# A minibinder against prefoldin subunit 2

Target, prefoldin subunit 2 from Ochrophyta: MVDEASPDQQAVIQKYKQLESQCRQFVTKISELELERNEHDLVVRTLTPLSPTRKAFRLVGGVLVERTVASVLPSVQENRSNIQSVLENLQKMLDAKTGEMKEWKAKHNIKTQEEAQAEERRMQQQRGLEGPSEVA

Starting minibinder, 66 residues: PTRAELEAELERALNPFVDHPVPFLNHQWHVRQTGGTGAERRELARMRREFYRLNRAFMRALAKLQ

In silico complex, binder last:
Amino acid sequence: MVDEASPDQQAVIQKYKQLESQCRQFVTKISELELERNEHDLVVRTLTPLSPTRKAFRLVGGVLVERTVASVLPSVQENRSNIQSVLENLQKMLDAKTGEMKEWKAKHNIKTQEEAQAEERRMQQQRGLEGPSEVA
Amino acid sequence: PTRAELEAELERALNPFVDHPVPFLNHQWHVRQTGGTGAERRELARMRREFYRLNRAFMRALAKLQ
Repeated sequence: MVDEASPDQQAVIQKYKQLESQCRQFVTKISELELERNEHDLVVRTLTPLSPTRKAFRLVGGVLVERTVASVLPSVQENRSNIQSVLENLQKMLDAKTGEMKEWKAKHNIKTQEEAQAEERRMQQQRGLEGPSEVA
Repeated sequence: PTRAELEAELERALNPFVDHPVPFLNHQWHVRQTGGTGAERRELARMRREFYRLNRAFMRALAKLQ
């Protein structure tokens, strides 16, 4: 791998890559917690129709079912709320890290690989046009 | 199938689905807090698959009574 960047430029690029990696880690964690929150939501949606107002589950067997649902739903809803609070905090942290990453990129004039490749193609095309003129 | 048979099917599907979420969500919480070992994460995946399987069985049984 050819690397012509100075040691100081290499450190700047490495910090950018670290910031980018941290952003990806936040995105991944947020996605995982959203799945877990949705699983809690599924339990609530499925068990809510079994509430005391459901005729099929209100007597003999319904008494047992209602007691079981009553013991499960409050703790599931509390956990869901805790997950939601963590998600909100993670989103704030991701927003801050993304801003830090973008400021570092702009401060040090870092170009993405795509941006660098597009500039390289423009420069090669320009030199190609000038090259034939010089030979001639 | 009789209504009594459909209600029995629903009851059989209900209790496992109501009983499974707490252990599943507690293990999920444990893995989230600790990072979990490879074995713990594999167990979480199995419990997640069982969670969805039980939910589908319950919802199918409920739909037959509608």

The site on the target had two parts. One was a helical surface, where Glu36, Glu39 and His40 lay beside the nonpolar Leu42 and Val43. The other comprised Arg54 in a loop, a strand from Lys55 to Leu59, and Leu64 in a further strand.

Each candidate was made from the best design so far, called the parent, and compared with it. All structures and binding changes described here were predicted by computation, and none was measured.

## Binder helix 1 and the target's helical surface

The first candidate carried Pro21Tyr in helix 1. The starting design could not be placed reliably on the target, so Pro21 had no assignable contacts. The sequence containing Pro21Tyr was predicted to bind far more tightly and became the parent. Tyr21 packed against target Val43, Leu47 and Val72. Its ring probably covered a nonpolar patch beyond the reach of proline, and removing proline may also have steadied the helix.

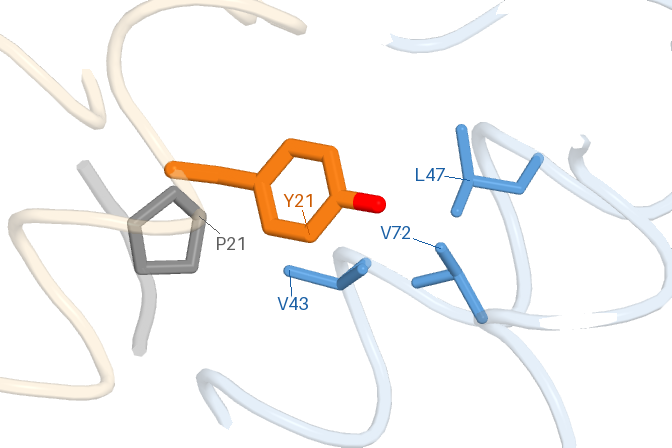
Pro21Tyr with target Val43, Leu47 and Val72, showing the old side chain in gray, the new one in orange and target residues in blue. Only one of the repeated predictions is pictured each time, with dashes for its possible hydrogen bonds; the description keeps to bonds found in a majority of the models.

Leu25Val shortened a side chain that rested on target His40. The variant was predicted to perform worse than the parent, and Leu25 stayed. Val25 still touched His40, but binder Tyr21 traded target Leu47 for His40 and Val76, and binder Glu11 and Asn15 lost their bonds to target Arg54. The smaller residue may have let the helix settle less favorably.

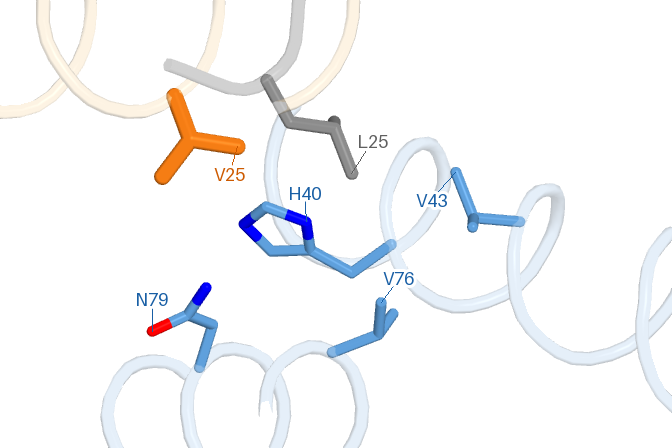
Leu25Val with target His40, Val43, Val76 and Asn79.

## Around the target's acidic residues

The next candidate combined Val18Leu and Gln28Tyr. Val18 had touched target Ala56, while Gln28 lay against target Glu36 and hydrogen-bonded to Glu39. The computed binding outlook was strongly negative, and the pair was dropped. No dependable binding arrangement emerged. Either larger side chain could have crowded the interface.

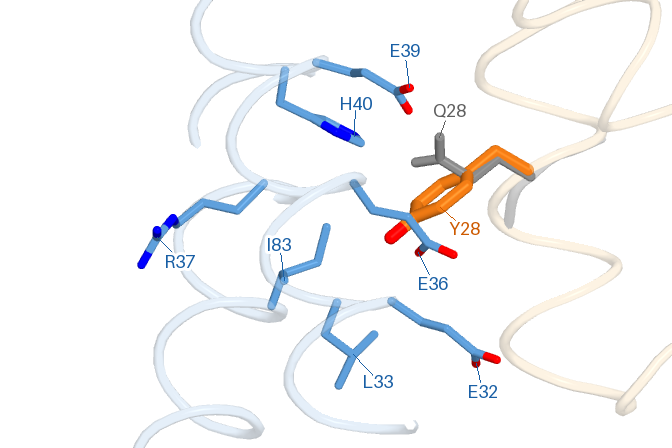
Gln28Tyr, laid onto the earlier design's pose, with target Glu32, Leu33, Glu36, Arg37, Glu39, His40 and Ile83.

Arg41Lys altered a helix 2 residue with no lasting target contact. It left predicted binding essentially where it was and was not retained. Lys41 also stayed clear of the target, so exchanging one positive side chain for another presumably mattered little.

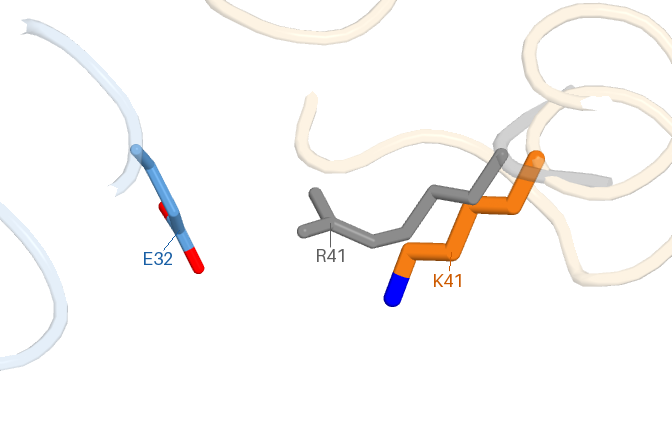
Arg41Lys with target Glu32.

Gln28Met and Tyr52Thr replaced two hydrogen-bond partners of target Glu39, which also touched target Glu36 and Leu42, respectively. The pair seemed to hurt modelled binding severely and was discarded. The binder could no longer be positioned with confidence, perhaps because methionine lacked the amide and threonine the reach to engage Glu39.

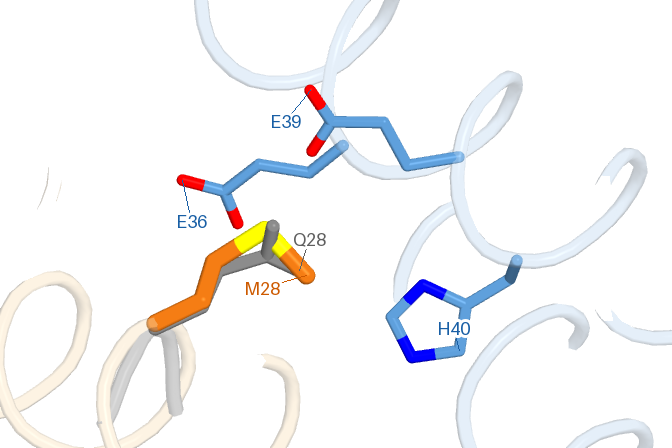
Gln28Met, laid onto the earlier design's pose, with target Glu36, Glu39 and His40.

Gln28Arg changed the same glutamine, this time alongside Asn55Tyr. Asn55 had touched target Leu42 and hydrogen-bonded to Thr46. This sequence was predicted to bind far more loosely, and the parent stood. The complex had no well-defined geometry. Arginine might seem suited to an acidic surface, but added bulk at either position may have outweighed any attraction.

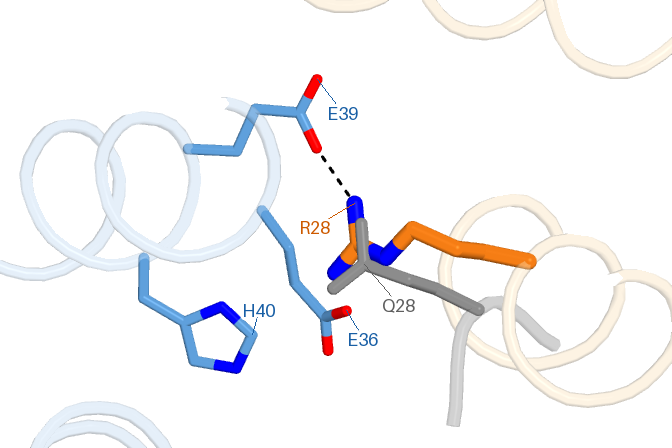
Gln28Arg with target Glu36, Glu39 and His40.

Arg48Lys changed a residue that lay along target Leu35 and Glu39 and formed a salt bridge with the latter. In the predictions it performed far worse than the parent and was rejected. With no reliable placement, there were no contacts to explain the loss, although positive charge alone was evidently insufficient here.

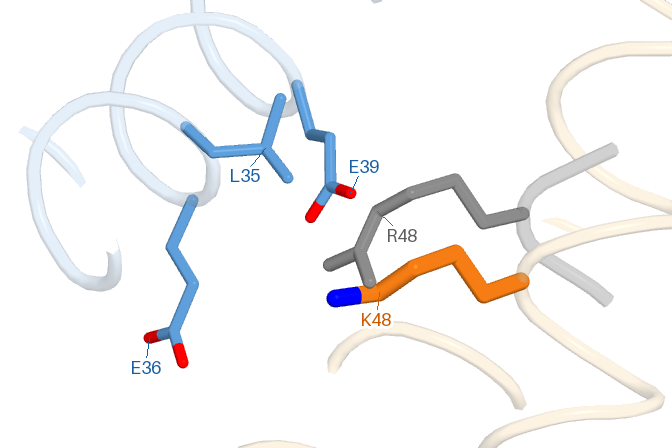
Arg48Lys with target Leu35, Glu36 and Glu39.

## The target's strands

Asn15Glu and Val22Ser were introduced together. Asn15 had hydrogen-bonded to target Arg54, and Val22 had leaned on target Arg58. The predicted outlook was positive, and this candidate became the parent. Glu15 only grazed Arg54, but Ser22 hydrogen-bonded to the backbone of target Leu59, and binder Tyr21 to that of target Phe57. These bonds may have helped fasten helix 1 to the strand, though neither mutation could be credited alone.

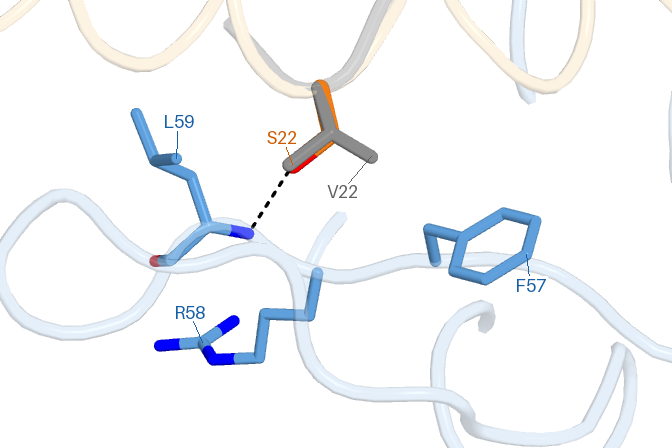
Val22Ser with target Phe57, Arg58 and Leu59.

Asn26Gly removed a side chain that contacted target Leu59. It pushed computed binding neither up nor down to any clear degree, and Asn26 was kept. Gly26 made no steady contact, binder Tyr21 lost its bond to target Phe57, and binder Arg32 left target Leu33. These contacts were apparently dispensable in this parent.

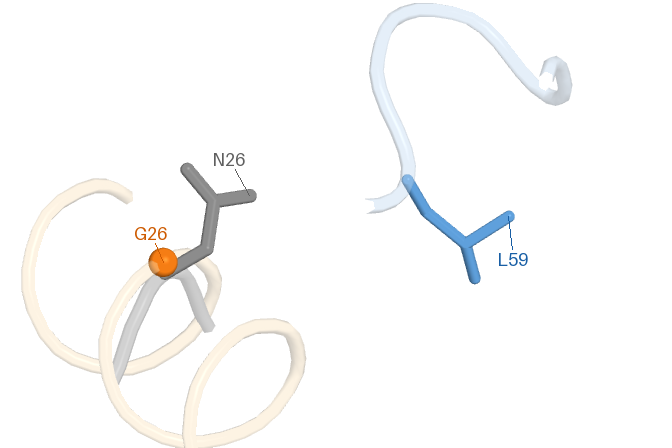
Asn26Gly with target Leu59.

Asp19Met replaced an aspartate that scarcely reached target Phe57. It seemed to help predicted binding and was carried forward. Met19 nestled against target Phe57 and Leu64. Binder Val18 gained a backbone-to-backbone hydrogen bond with Phe57, binder Glu15 formed a salt bridge with target Lys55, and binder Tyr21 exchanged its packing against target Leu47 for Phe57. A nonpolar side chain probably suited this patch better than a carboxylate, letting the backbones approach.

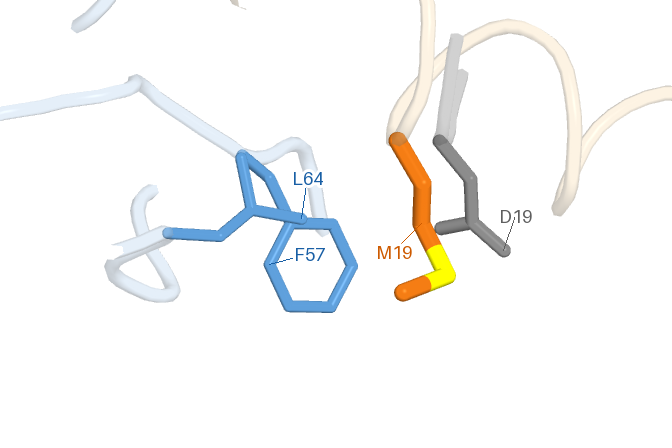
Asp19Met with target Phe57 and Leu64.

## The target helix around His40

Leu25Gln put a polar amide where leucine had met target His40. The resulting sequence was expected to bind far more loosely and was set aside. Gln25 touched and hydrogen-bonded to target His40 and Asn79, yet binder Glu15 lost its salt bridges to target Arg54 and Lys55, and binder Val18 lost its backbone bond. As with valine, a change here appeared to disturb the hold on a distant part of the site.

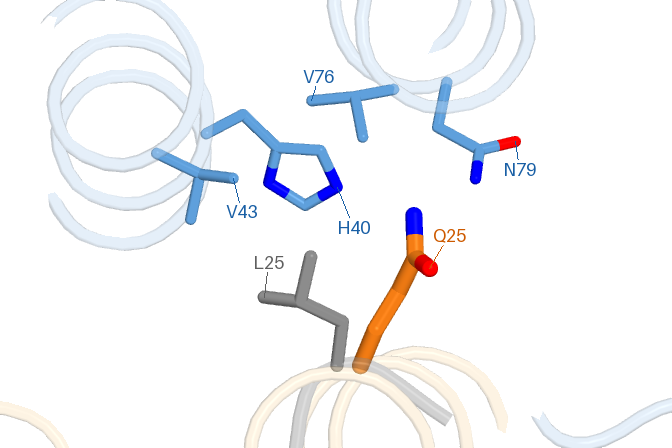
Leu25Gln with target His40, Val43, Val76 and Asn79.

Arg48Asn and Asn55Ile replaced a salt-bridge partner of target Glu39 and a hydrogen-bond partner of target Thr46. The modelled variant performed far worse than the parent and went no further. It had no trustworthy placement. Losing either polar contact, or the fit around it, could have unseated helix 2.

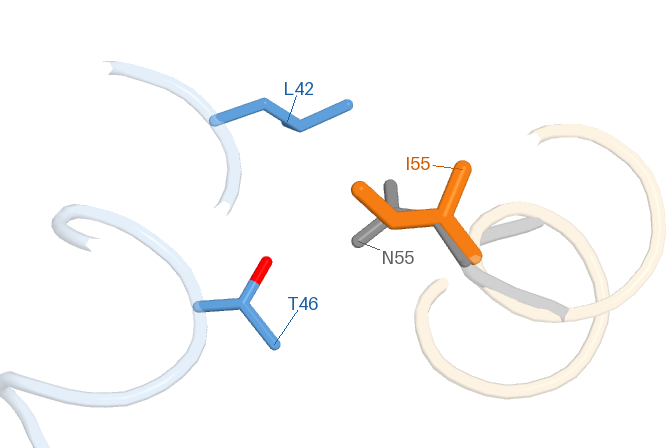
Asn55Ile, laid onto the earlier design's pose, with target Leu42 and Thr46.

## Charged contacts across the site

Glu15Arg was paired with Ser22Val. Glu15 had formed salt bridges with target Arg54 and Lys55, while Ser22 touched target Arg58 and bonded to the Leu59 backbone. The computed outlook was negative, so the parent remained. Arg15 sat near the like charge of Lys55. Val22 packed against target Phe57, Arg58, Leu59 and Leu64 but lacked serine's hydrogen bond, and binder Val18 lost its backbone bond too. Repulsion, lost hydrogen bonding or both probably outweighed the wider packing.

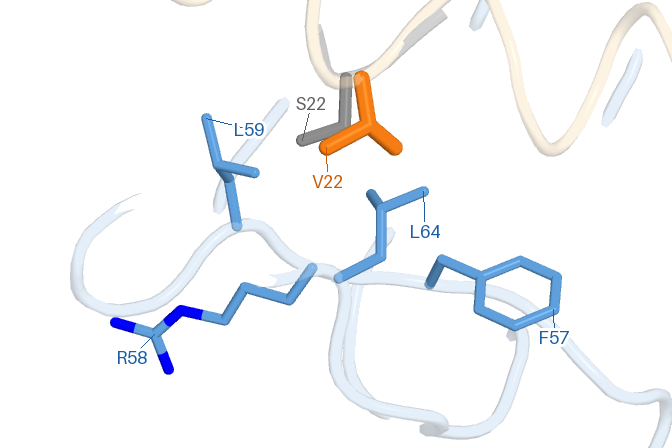
Ser22Val with target Phe57, Arg58, Leu59 and Leu64.

Arg48Met removed the charge from the residue spanning target Leu35 and Glu39. Predicted binding hardly moved, and Arg48 was retained. Met48 kept the Leu35 contact without the salt bridge. Read alongside the lysine candidate, this suggested that packing mattered more than charge, although the two had different parents.

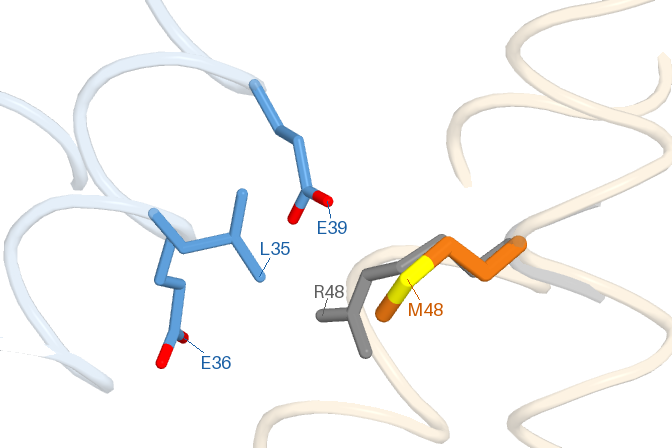
Arg48Met with target Leu35, Glu36 and Glu39.

## The nonpolar surface around target Phe57

Met19Val shortened the side chain lying on target Phe57 and Leu64. It seemed to matter little for modelled binding and was not adopted. Val19 reached only Phe57, suggesting that nonpolar contact with this ring was sufficient.

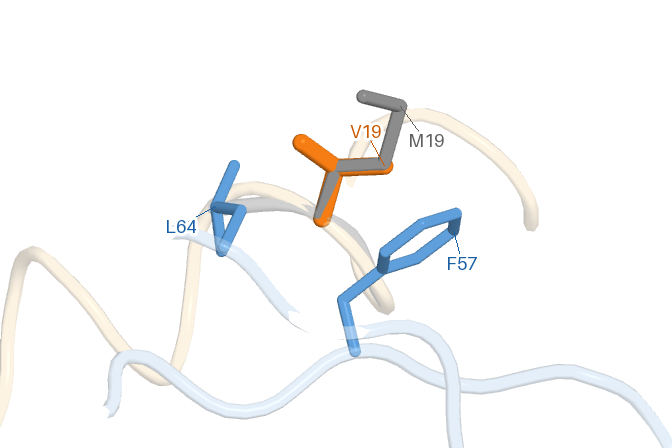
Met19Val with target Phe57 and Leu64.

Tyr21Trp enlarged the residue that touched target Val43, Phe57 and Val72 and bonded to the Phe57 backbone. The tryptophan sequence was predicted to bind more loosely, so Tyr21 stayed. Trp21 contacted target Val43, Leu47, Val72 and Val76 but not Phe57. Binder Val18 lost its contacts with target Ala56 and Phe57, and binder Glu15 its bridge to target Lys55. The larger ring may have wedged the binder away from the strand.

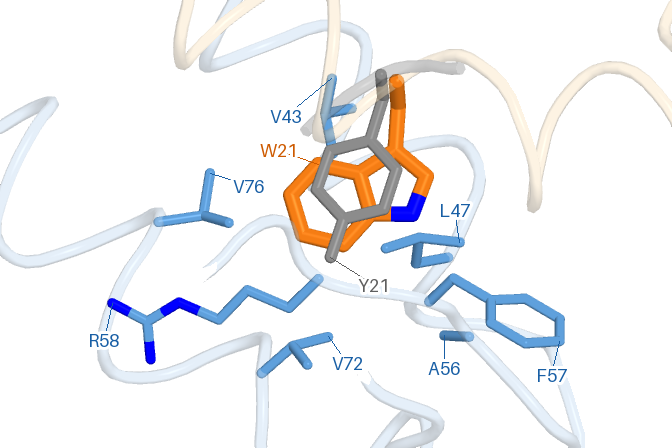
Tyr21Trp with target Val43, Leu47, Ala56, Phe57, Arg58, Val72 and Val76.

## The flanks of the interface

Gln28Asn shortened the amide side chain that met target Glu36 and Glu39. The variant was predicted to perform on par with the parent, which was kept. Asn28 still touched Glu36 but no longer bonded to Glu39. That bond thus appeared dispensable, and its loss alone was unlikely to explain the earlier pairs involving this position.

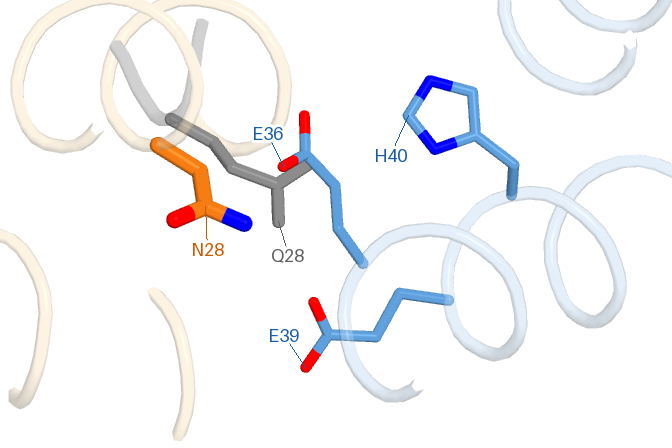
Gln28Asn with target Glu36, Glu39 and His40.

Glu11Asp and Phe58Tyr altered a salt-bridge partner of target Arg54 and a ring resting on target Thr46. The predicted outlook was roughly neutral, and neither was carried forward. Both contacts persisted, probably because the charge and the aromatic ring were conserved.

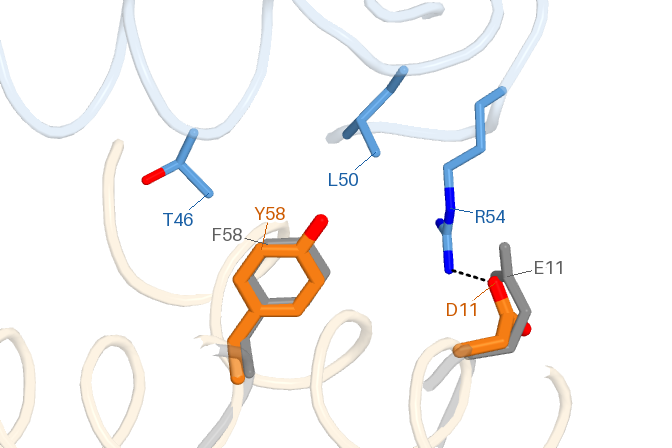
Phe58Tyr and Glu11Asp with target Thr46, Leu50 and Arg54.

## The interface as a whole

The best design in the series carried Asn15Glu, Asp19Met, Pro21Tyr and Val22Ser. It ranked far above the start in predicted binding, and its interface was modelled with confidence.

Its sequence: PTRAELEAELERALEPFVMHYSPFLNHQWHVRQTGGTGAERRELARMRREFYRLNRAFMRALAKLQ

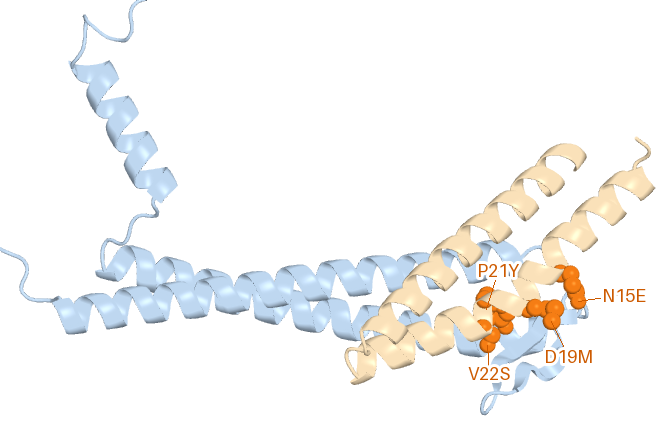
The whole final complex, with the target in pale blue, the binder in pale orange and side chains that differ from the start as orange spheres.

On binder helix 1, the predictions favored tyrosine at position 21, joining the target's nonpolar helical patch to its strand, with leucine at 25 and a nonpolar residue, methionine or valine, at 19. They favored Glu15 and Ser22 as a pair, facing the target's basic residues and strand backbone. Across from the target's acidic helix, they accepted glutamine or asparagine at binder position 28 and arginine or methionine at 48. Binder Tyr52 and Asn55 supplied hydrogen bonds to target Glu39 and Thr46, though neither was tested alone.

The predictions disfavored proline or tryptophan at binder position 21, valine or glutamine at 25, lysine at 48, and Arg15 combined with Val22. They also went against every pair that enlarged residue 28 or replaced residue 52 or 55. Overall, they favored keeping hold of the target's helix and strand together over gaining local contacts at the expense of either.